User: The target is a cytidyltransferase-like domain-containing protein from Chloroflexota, and the binder is a nanobody.
Target sequence: MYGDLDCIDDLFNEIIDYVVINTDGEVVSSKKIVDKPKAFLSGYFNPLHSGHQILASVAGNELGTQVYFELAISSIGKSELTRDELFKRVLQFNGIAPVVLTNADMFYKKAILFNGVTFVVGWDTAVRIIDPLYYGGEIKEMYSKLRGIMGANCRFLVAGRLDKDRFYTLDNINIPKEFEDMFISVPEDKFRIDLSSTDLRKK
Starting nanobody: QVQLQESGGGLVQAGGSLRLSCKASGIVDRIAVITWYRQAPGKERELVALILRRGSTYTVDSVKGRFTISRDNVQNTVYLEMNNLKPEDTAVYYCNAKVIGDPLEYWGQGTQVTVSS

Predicted structure:
Amino acid sequence: MYGDLDCIDDLFNEIIDYVVINTDGEVVSSKKIVDKPKAFLSGYFNPLHSGHQILASVAGNELGTQVYFELAISSIGKSELTRDELFKRVLQFNGIAPVVLTNADMFYKKAILFNGVTFVVGWDTAVRIIDPLYYGGEIKEMYSKLRGIMGANCRFLVAGRLDKDRFYTLDNINIPKEFEDMFISVPEDKFRIDLSSTDLRKK
Amino acid sequence: QVQLQESGGGLVQAGGSLRLSCKASGIVDRIAVITWYRQAPGKERELVALILRRGSTYTVDSVKGRFTISRDNVQNTVYLEMNNLKPEDTAVYYCNAKVIGDPLEYWGQGTQVTVSS
């Protein structure tokens, strides 16, 4: 059998909470990890693109820690990924960056697994995090989940977004007063690059 | 930089076996993963099997139990043992490498496998 990749089956069977696949291809079960990740950039990565990699690098410098990419094996409103689909996504990270595979499809679930972490998110994701629509339209549920994230000492590092001629930042989001300290900005002068600008930096 | 050379393809009857080889040269000690892909005429290239730097392997469901990926670190060669071949396995098989710290992927030129009924 495939040794280390037996933990992928354990993740699908909910026997373990997460799997780390390091840049060099080492596969580590949550039950064997010594140094837990402290920063995540979550996404679907279908595909992984240069914007994701630039943001992870900028965020890592700001936080002074390795930013792990994070991929949940289930998505809200979608079927669980097959193993073939999962490995197609994982291959994008081999040689590039570490990735964590989880069963946690919501930030509050990720916060339960990873106390004290910083979630690196784009502007659009930050808007969704404080929008009751994404909690079944129930503002009480949103507050309950956000309080759980705050109680786990987690924070959100929010990247700005260029849309046409306008740059949107954390200042353009009406964050409820109770949660203001949980959200911090990536400095605009460090991250103002869209995908087209990223292409110009390739040699 | 890494160069990849595939060999071992050919024509075989259904139920037969072949062993593909992917010999790596250059900066091979930084390879993170070696992957076999295949592409049949008119179809997209698809994943077949992979082997990670530390030796862990994965084989896709459609060939599981028939194909085995392995590595010889002395020869810097990755093998794909293909057993109980079927006409639907007919394709050009490509070896691919991803290298730690290198955004480029490295491809071999491909080797044809044709399975006759």
């Amino acid at each position: 059998m495939y040794g280390d990749l037996d933990c992928i089956d354990d993740l699908f069977n909910e026997i373990i909470d997460y799997v780390v696949i390091n840049t060099d291809g080492e596969v580590v079960s949550s039950k064997k990890i010594v140094d837990k990740p402290k920063a995540f950039l979550s996404g679907y990565f279908n595909p992984l693109h240069s914007g994701h990699q630039i943001l992870a690098s900028v965020a890592g410098n700001e936080l002074g820690t390795q930013v792990y990419f994070e991929l949940a094996i289930s998505s809200i409103g979608k079927s669980e990924l097959t193993r073939d689909e999962l490995f197609k996504r994982v291959l994008q990270f081999n040689g590039i960056a570490p990735v964590v595979l989880t069963n946690a499809d919501m930030f509050y679930k990720k916060a339960i697994l990873f106390n004290g972490v910083t979630f690196v998110v784009g502007w659009d994701t930050a808007v969704r995090i404080i929008d009751p629509l994404y909690y079944g339209g129930e503002i009480k549920e949103m507050y309950s989940k956000l309080r759980g994230i705050m109680g786990a000492n987690c924070r959100f590092l929010v990247a700005g977004r260029l849309d046409k001629d306008r740059f949107y930042t954390l200042d353009n989001i009406n964050i409820p007063k109770e949660f203001e300290d949980m959200f911090i900005s990536v400095p605009e002068d460090k991250f103002r690059i869209d995908l087209s600008s990223t292409d110009l930096r390739k040699k | 930089q890494v160069q990849l050379q595939e060999s071992g393809g050919g024509l075989v009857q259904a139920g037969g076996s072949l062993r593909l080889s992917c010999k790596a040269s250059g900066i091979v000690d930084r390879i993170a993963v070696i992957t076999w892909y295949r592409q049949a005429p008119g179809k997209e290239r698809e994943l077949v099997a992979l082997i990670l730097r530390r030796g862990s392997t994965y084989t896709v469901d459609s060939v599981k139990g028939r194909f085995t990926i392995s590595r010889d670190n002395v020869q810097n060669t990755v093998y794909l043992e293909m057993n109980n071949l079927k006409p639907e396995d007919t394709a050009v098989y490509y070896c691919n490498a991803k290298v730690i710290g290198d955004p480029l992927e490295y491809w071999g030129q491909g080797t044809q496998v044709t399975v006759s009924s």
Where do they meet?

Reply: The site combines a helical stretch of the target (R83 to Q92), the following loop (N94 to I96), a strand-and-turn segment (I21 to V27), and D4 and L5. Numbering is sequential along each chain, without an antibody scheme. Every structure and outcome here is a computer prediction, and no binding has been measured. Each trial is compared with the template, the best design so far, which is initially the starting nanobody.

User: What does G101L, in CDR3, do?

Reply: Predicted affinity falls sharply. The binder's G101 makes a backbone-to-backbone hydrogen bond with the target's G95, and with leucine the complex has no reliable placement. Such a close approach may leave little room for a side chain, or need a backbone shape that suits glycine.

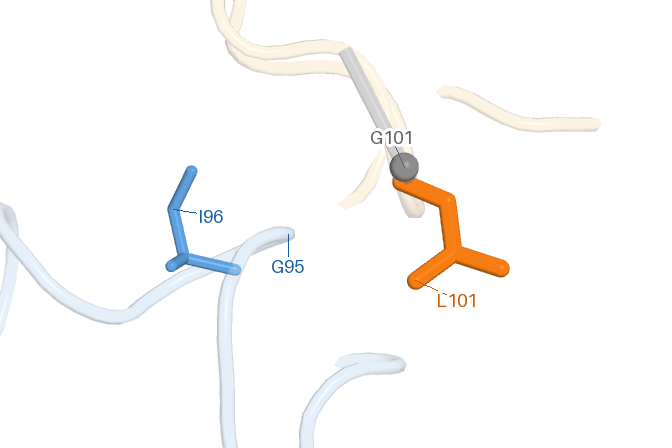
G101L beside target G95 and I96, with the old side chain gray, the new one orange and target residues blue. Here and below, any dashes link polar atoms that lie close in one sampled model; a bond that most other predictions lack is treated as absent in the text.

User: And K98E, in the same loop?

Reply: It brings a large fall in predicted affinity. K98 hydrogen-bonds to the backbone of target L91 and Q92, whereas the glutamate variant docks uncertainly. Lysine can donate hydrogen bonds to backbone carbonyls and glutamate cannot, which probably accounts for the loss.

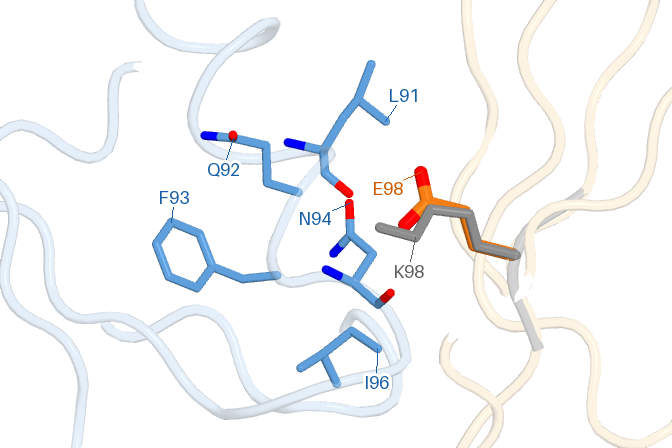
K98E overlaid on the template's pose, near target L91, Q92 and N94.

User: What about S56V in CDR2 together with D102S in CDR3?

Reply: Predicted affinity falls steeply. In the template, S56 rests against target L5, while D102 only grazes G95 and I96. The variant has no dependable binding mode. Branched valine might crowd L5, but this trial cannot separate the two substitutions.

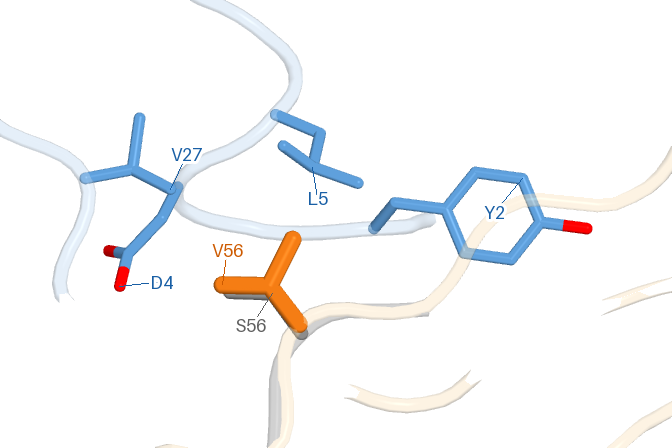
S56V overlaid on the template's pose, near target Y2, D4, L5 and V27.

User: How does D102I fare alone?

Reply: Predicted affinity is essentially unchanged, so the template stays. Aspartate brushes target G95 and I96, and isoleucine brushes only I96. Swapping a charge for a hydrocarbon matters little, suggesting that position 102 is peripheral and that S56V was the likelier problem in the previous pair.

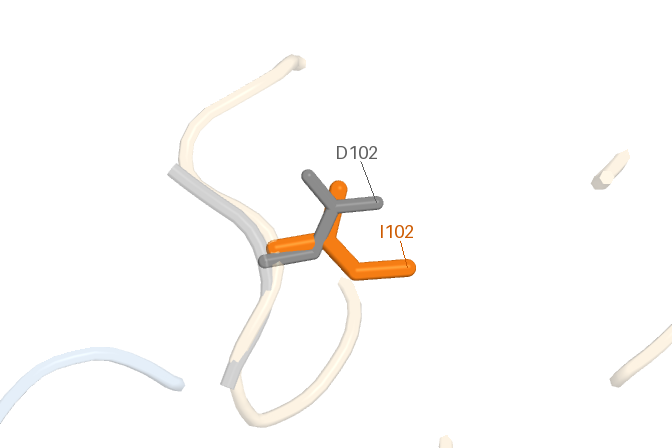
D102I, with no target residue near enough to be drawn.

User: What happens with R53M, in CDR2?

Reply: The fall in predicted affinity is large. R53 lies against the target's D24, and with methionine the model cannot settle on a complex. Methionine keeps much of the length but none of the charge, so attraction to that aspartate may matter.

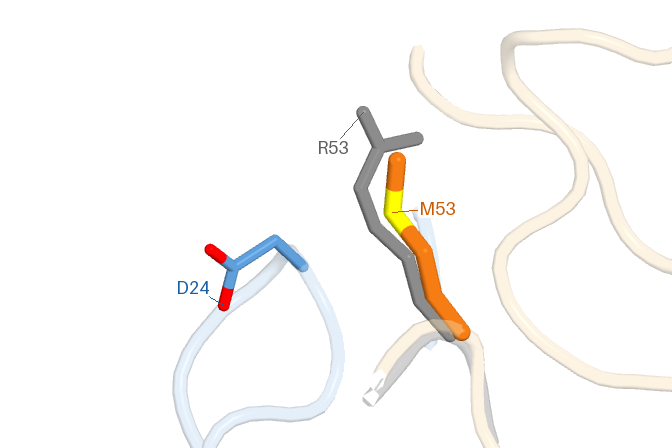
R53M beside target D24.

User: And R53Y combined with V33Y, in CDR1?

Reply: Predicted affinity falls a long way, and no trustworthy pose emerges. V33 sits against target L91 and N94, where tyrosine may be too bulky, while R53Y removes the positive charge beside D24. Either could be responsible.

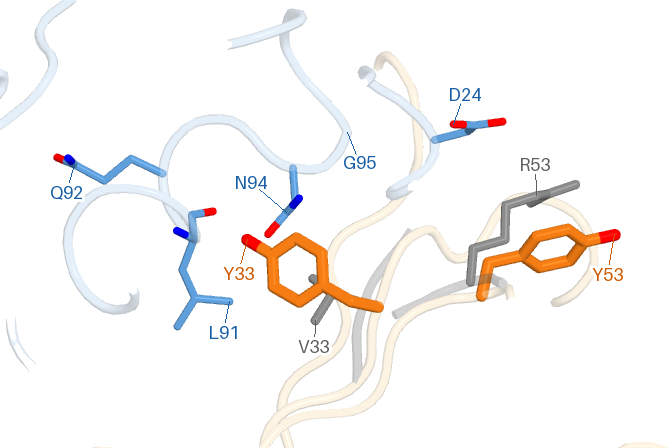
V33Y and R53Y overlaid on the template's pose, near target D24, L91 and N94.

User: What does S56M do?

Reply: It makes predicted affinity fall heavily. Serine's contact with target L5 gives way to an unresolved interface. Methionine might seem a natural partner for leucine, but space here may count for more than hydrophobicity.

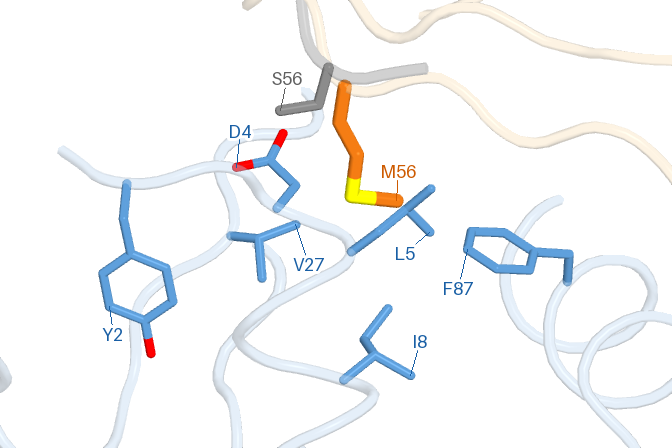
S56M among target residues including D4, L5, V27 and F87.

User: How about G101S?

Reply: Predicted affinity clearly falls, though by less than with leucine. The pose is again uncertain, so the backbone hydrogen bond to target G95 can no longer be relied on. Even a small side chain seems to disturb this approach.

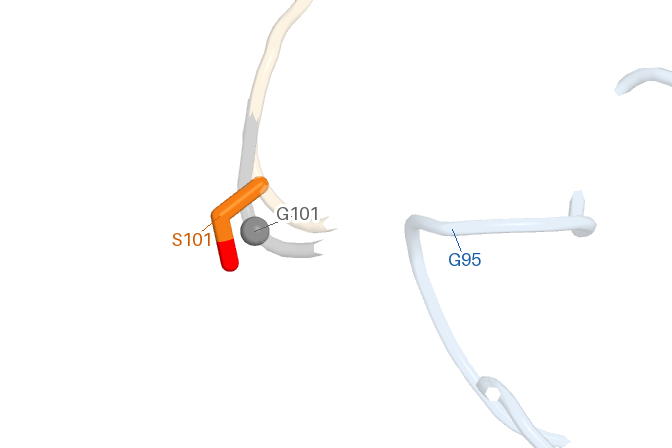
G101S beside target G95.

User: And S56T?

Reply: Here predicted affinity falls sharply, with no convincing arrangement of the two chains. Threonine keeps serine's hydroxyl and adds only a methyl group next to target L5. The extra bulk, or the backbone restriction that comes with branching, is a plausible cause.

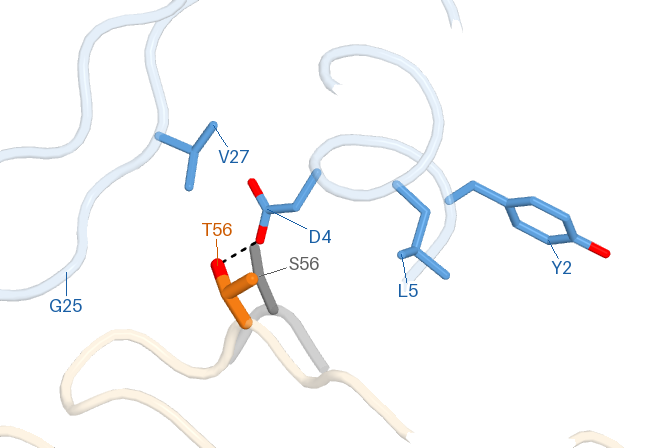
S56T near target residues including D4, L5 and V27.

User: What comes of A32G in CDR1 with L52V in CDR2?

Reply: A large fall in predicted affinity. A32 touches target N94 and L52 touches G25, but the variant has no clear placement. Both substitutions shorten a contacting side chain and may leave gaps, though their shares of the loss are unknown.

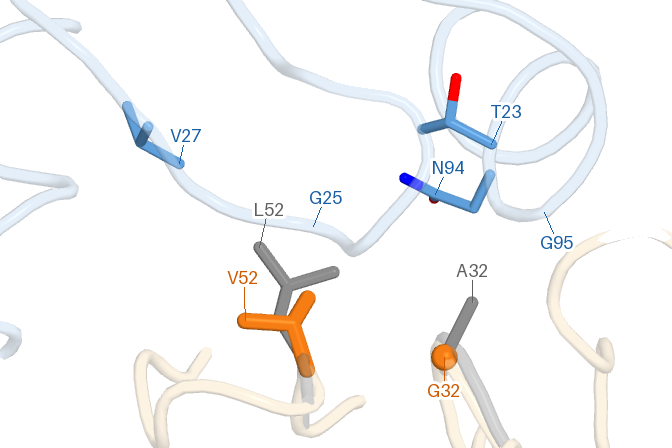
L52V and A32G overlaid on the template's pose, near target G25, V27 and N94.

User: What about L50E, in CDR2?

Reply: Predicted affinity falls far below the template's. L50 nestles against F87 and L91 on the target's helix, and the glutamate variant fails to dock consistently. Burying a carboxylate against these nonpolar residues would strip away its water without offering a polar partner.

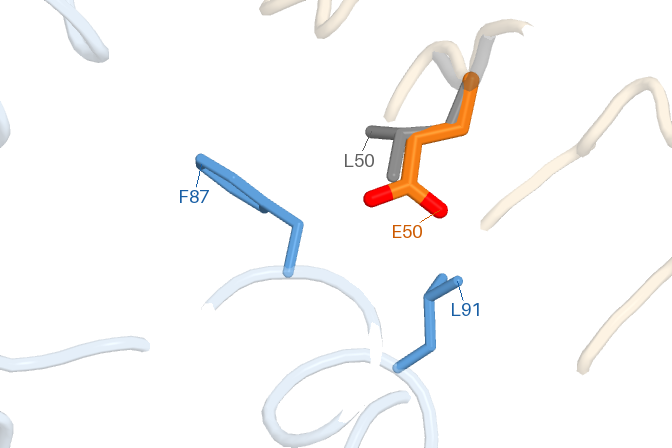
L50E overlaid on the template's pose, near target F87 and L91.

User: How does S56G fare?

Reply: Predicted affinity clearly rises, and this becomes the template. Where serine pressed on target L5, glycine only skims D4 and L5. The binder's L52 also loses its contact with G25 and now lies against L5. Added packing at position 56 therefore does not explain the gain. Since valine, methionine and threonine all appear in poorer variants, glycine may relieve crowding or let CDR2 bend more comfortably.

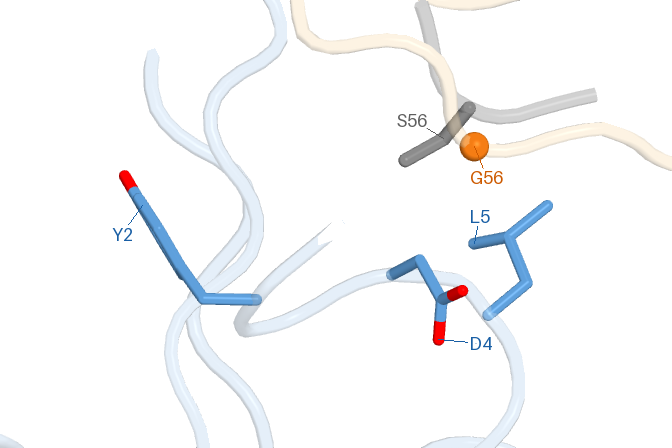
S56G beside target Y2, D4 and L5.

User: What do D29N in CDR1 and L52F do on that template?

Reply: Together they give a clear rise in predicted affinity, and both are carried forward. Position 29 has no lasting target contact before or after. At position 52, leucine touched target L5, whereas phenylalanine also reaches G25, V27 and F87. Meanwhile, the binder's K98 gives up its hydrogen bond to the backbone of Q92. The ring filling a hydrophobic patch is the likelier explanation, but neither substitution is tried alone.

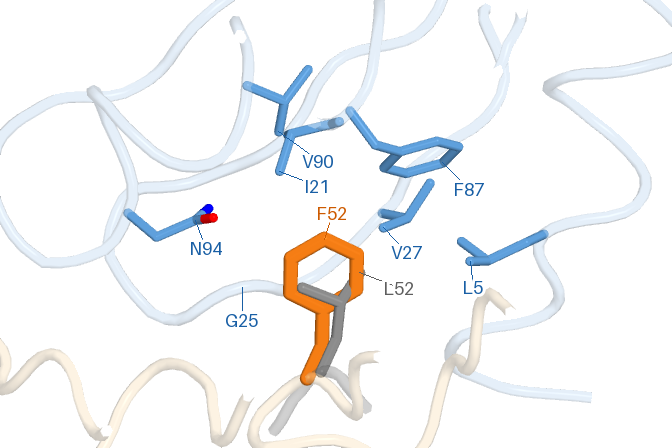
L52F among target residues including L5, G25, V27 and F87.

User: And R54Y, in CDR2?

Reply: Predicted affinity rises clearly, so Y54 joins the template. Arginine formed a salt bridge with target E26. Tyrosine still lies against E26, and also contacts and hydrogen-bonds to D24. Nearby, the binder's F52 gains contact with I21, while R53 loses a salt bridge it made with D24 in the previous template. Exposed salt bridges often contribute little, so the ring's packing and hydrogen bond may outweigh them.

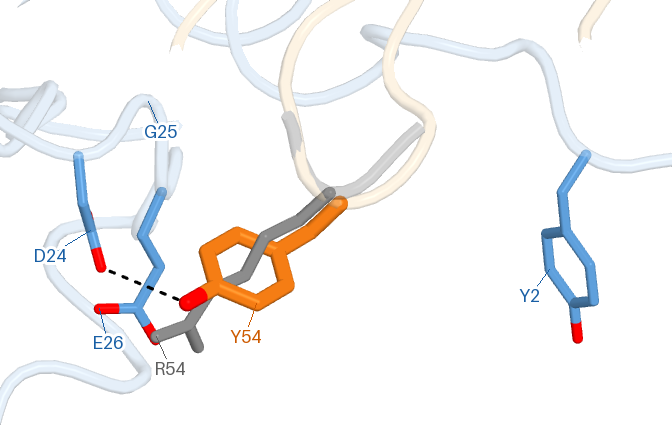
R54Y near target Y2, D24, G25 and E26.

User: What about T35Y in CDR1 with V99Q in CDR3?

Reply: Predicted affinity falls steeply, and neither is kept. T35 only lightly touches target L91, as V99 does G95, yet the variant cannot be placed with confidence. Those faint contacts do not explain the loss. Tyrosine might crowd the helix, or glutamine might unsettle CDR3.

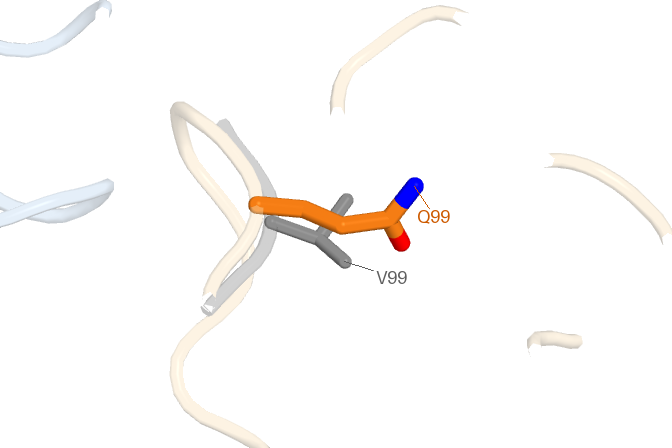
V99Q overlaid on the template's pose, with no target residue near enough to be drawn.

User: Which design comes out best overall?

Reply: The one carrying D29N, L52F, R54Y and S56G. Its predicted affinity is far above the starting nanobody's, and its interface is modelled with confidence.
Final nanobody: QVQLQESGGGLVQAGGSLRLSCKASGIVNRIAVITWYRQAPGKERELVALIFRYGGTYTVDSVKGRFTISRDNVQNTVYLEMNNLKPEDTAVYYCNAKVIGDPLEYWGQGTQVTVSS

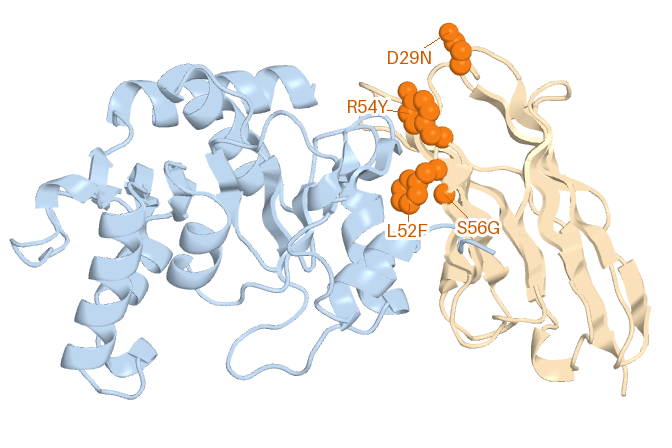
The whole final complex, with the target pale blue, the binder pale orange and side chains that differ from the start as orange spheres.

User: What does this target want from a binder?

Reply: The predictions favor nonpolar cover for the target's F87 and L91, supplied by the binder's V33, L47 and L50, with aromatic F52 spanning L5, I21, G25, V27 and F87. Around the target's acidic D24 and E26, they favor arginine at binder position 53 and a hydrogen-bonding tyrosine at 54.

Polar anchors complete the modelled interface. The binder's K98 hydrogen-bonds to the backbone of target L91, G101 pairs with the backbone of G95, T57 bonds to D4, and Y58 bonds to D84 while lying along the helix, although 57 and 58 are never varied.

Glycine is preferred at binder positions 56 and 101, while 102 tolerates isoleucine as well as aspartate. The predictions argue against side chains larger than serine at 56, any side chain at 101, a negative charge at 50 or 98, and an uncharged replacement at 53. Tyrosine at 33 or 35, glutamine at 99 and shorter side chains at 32 or 52 are also suspect, but that evidence comes only from paired substitutions.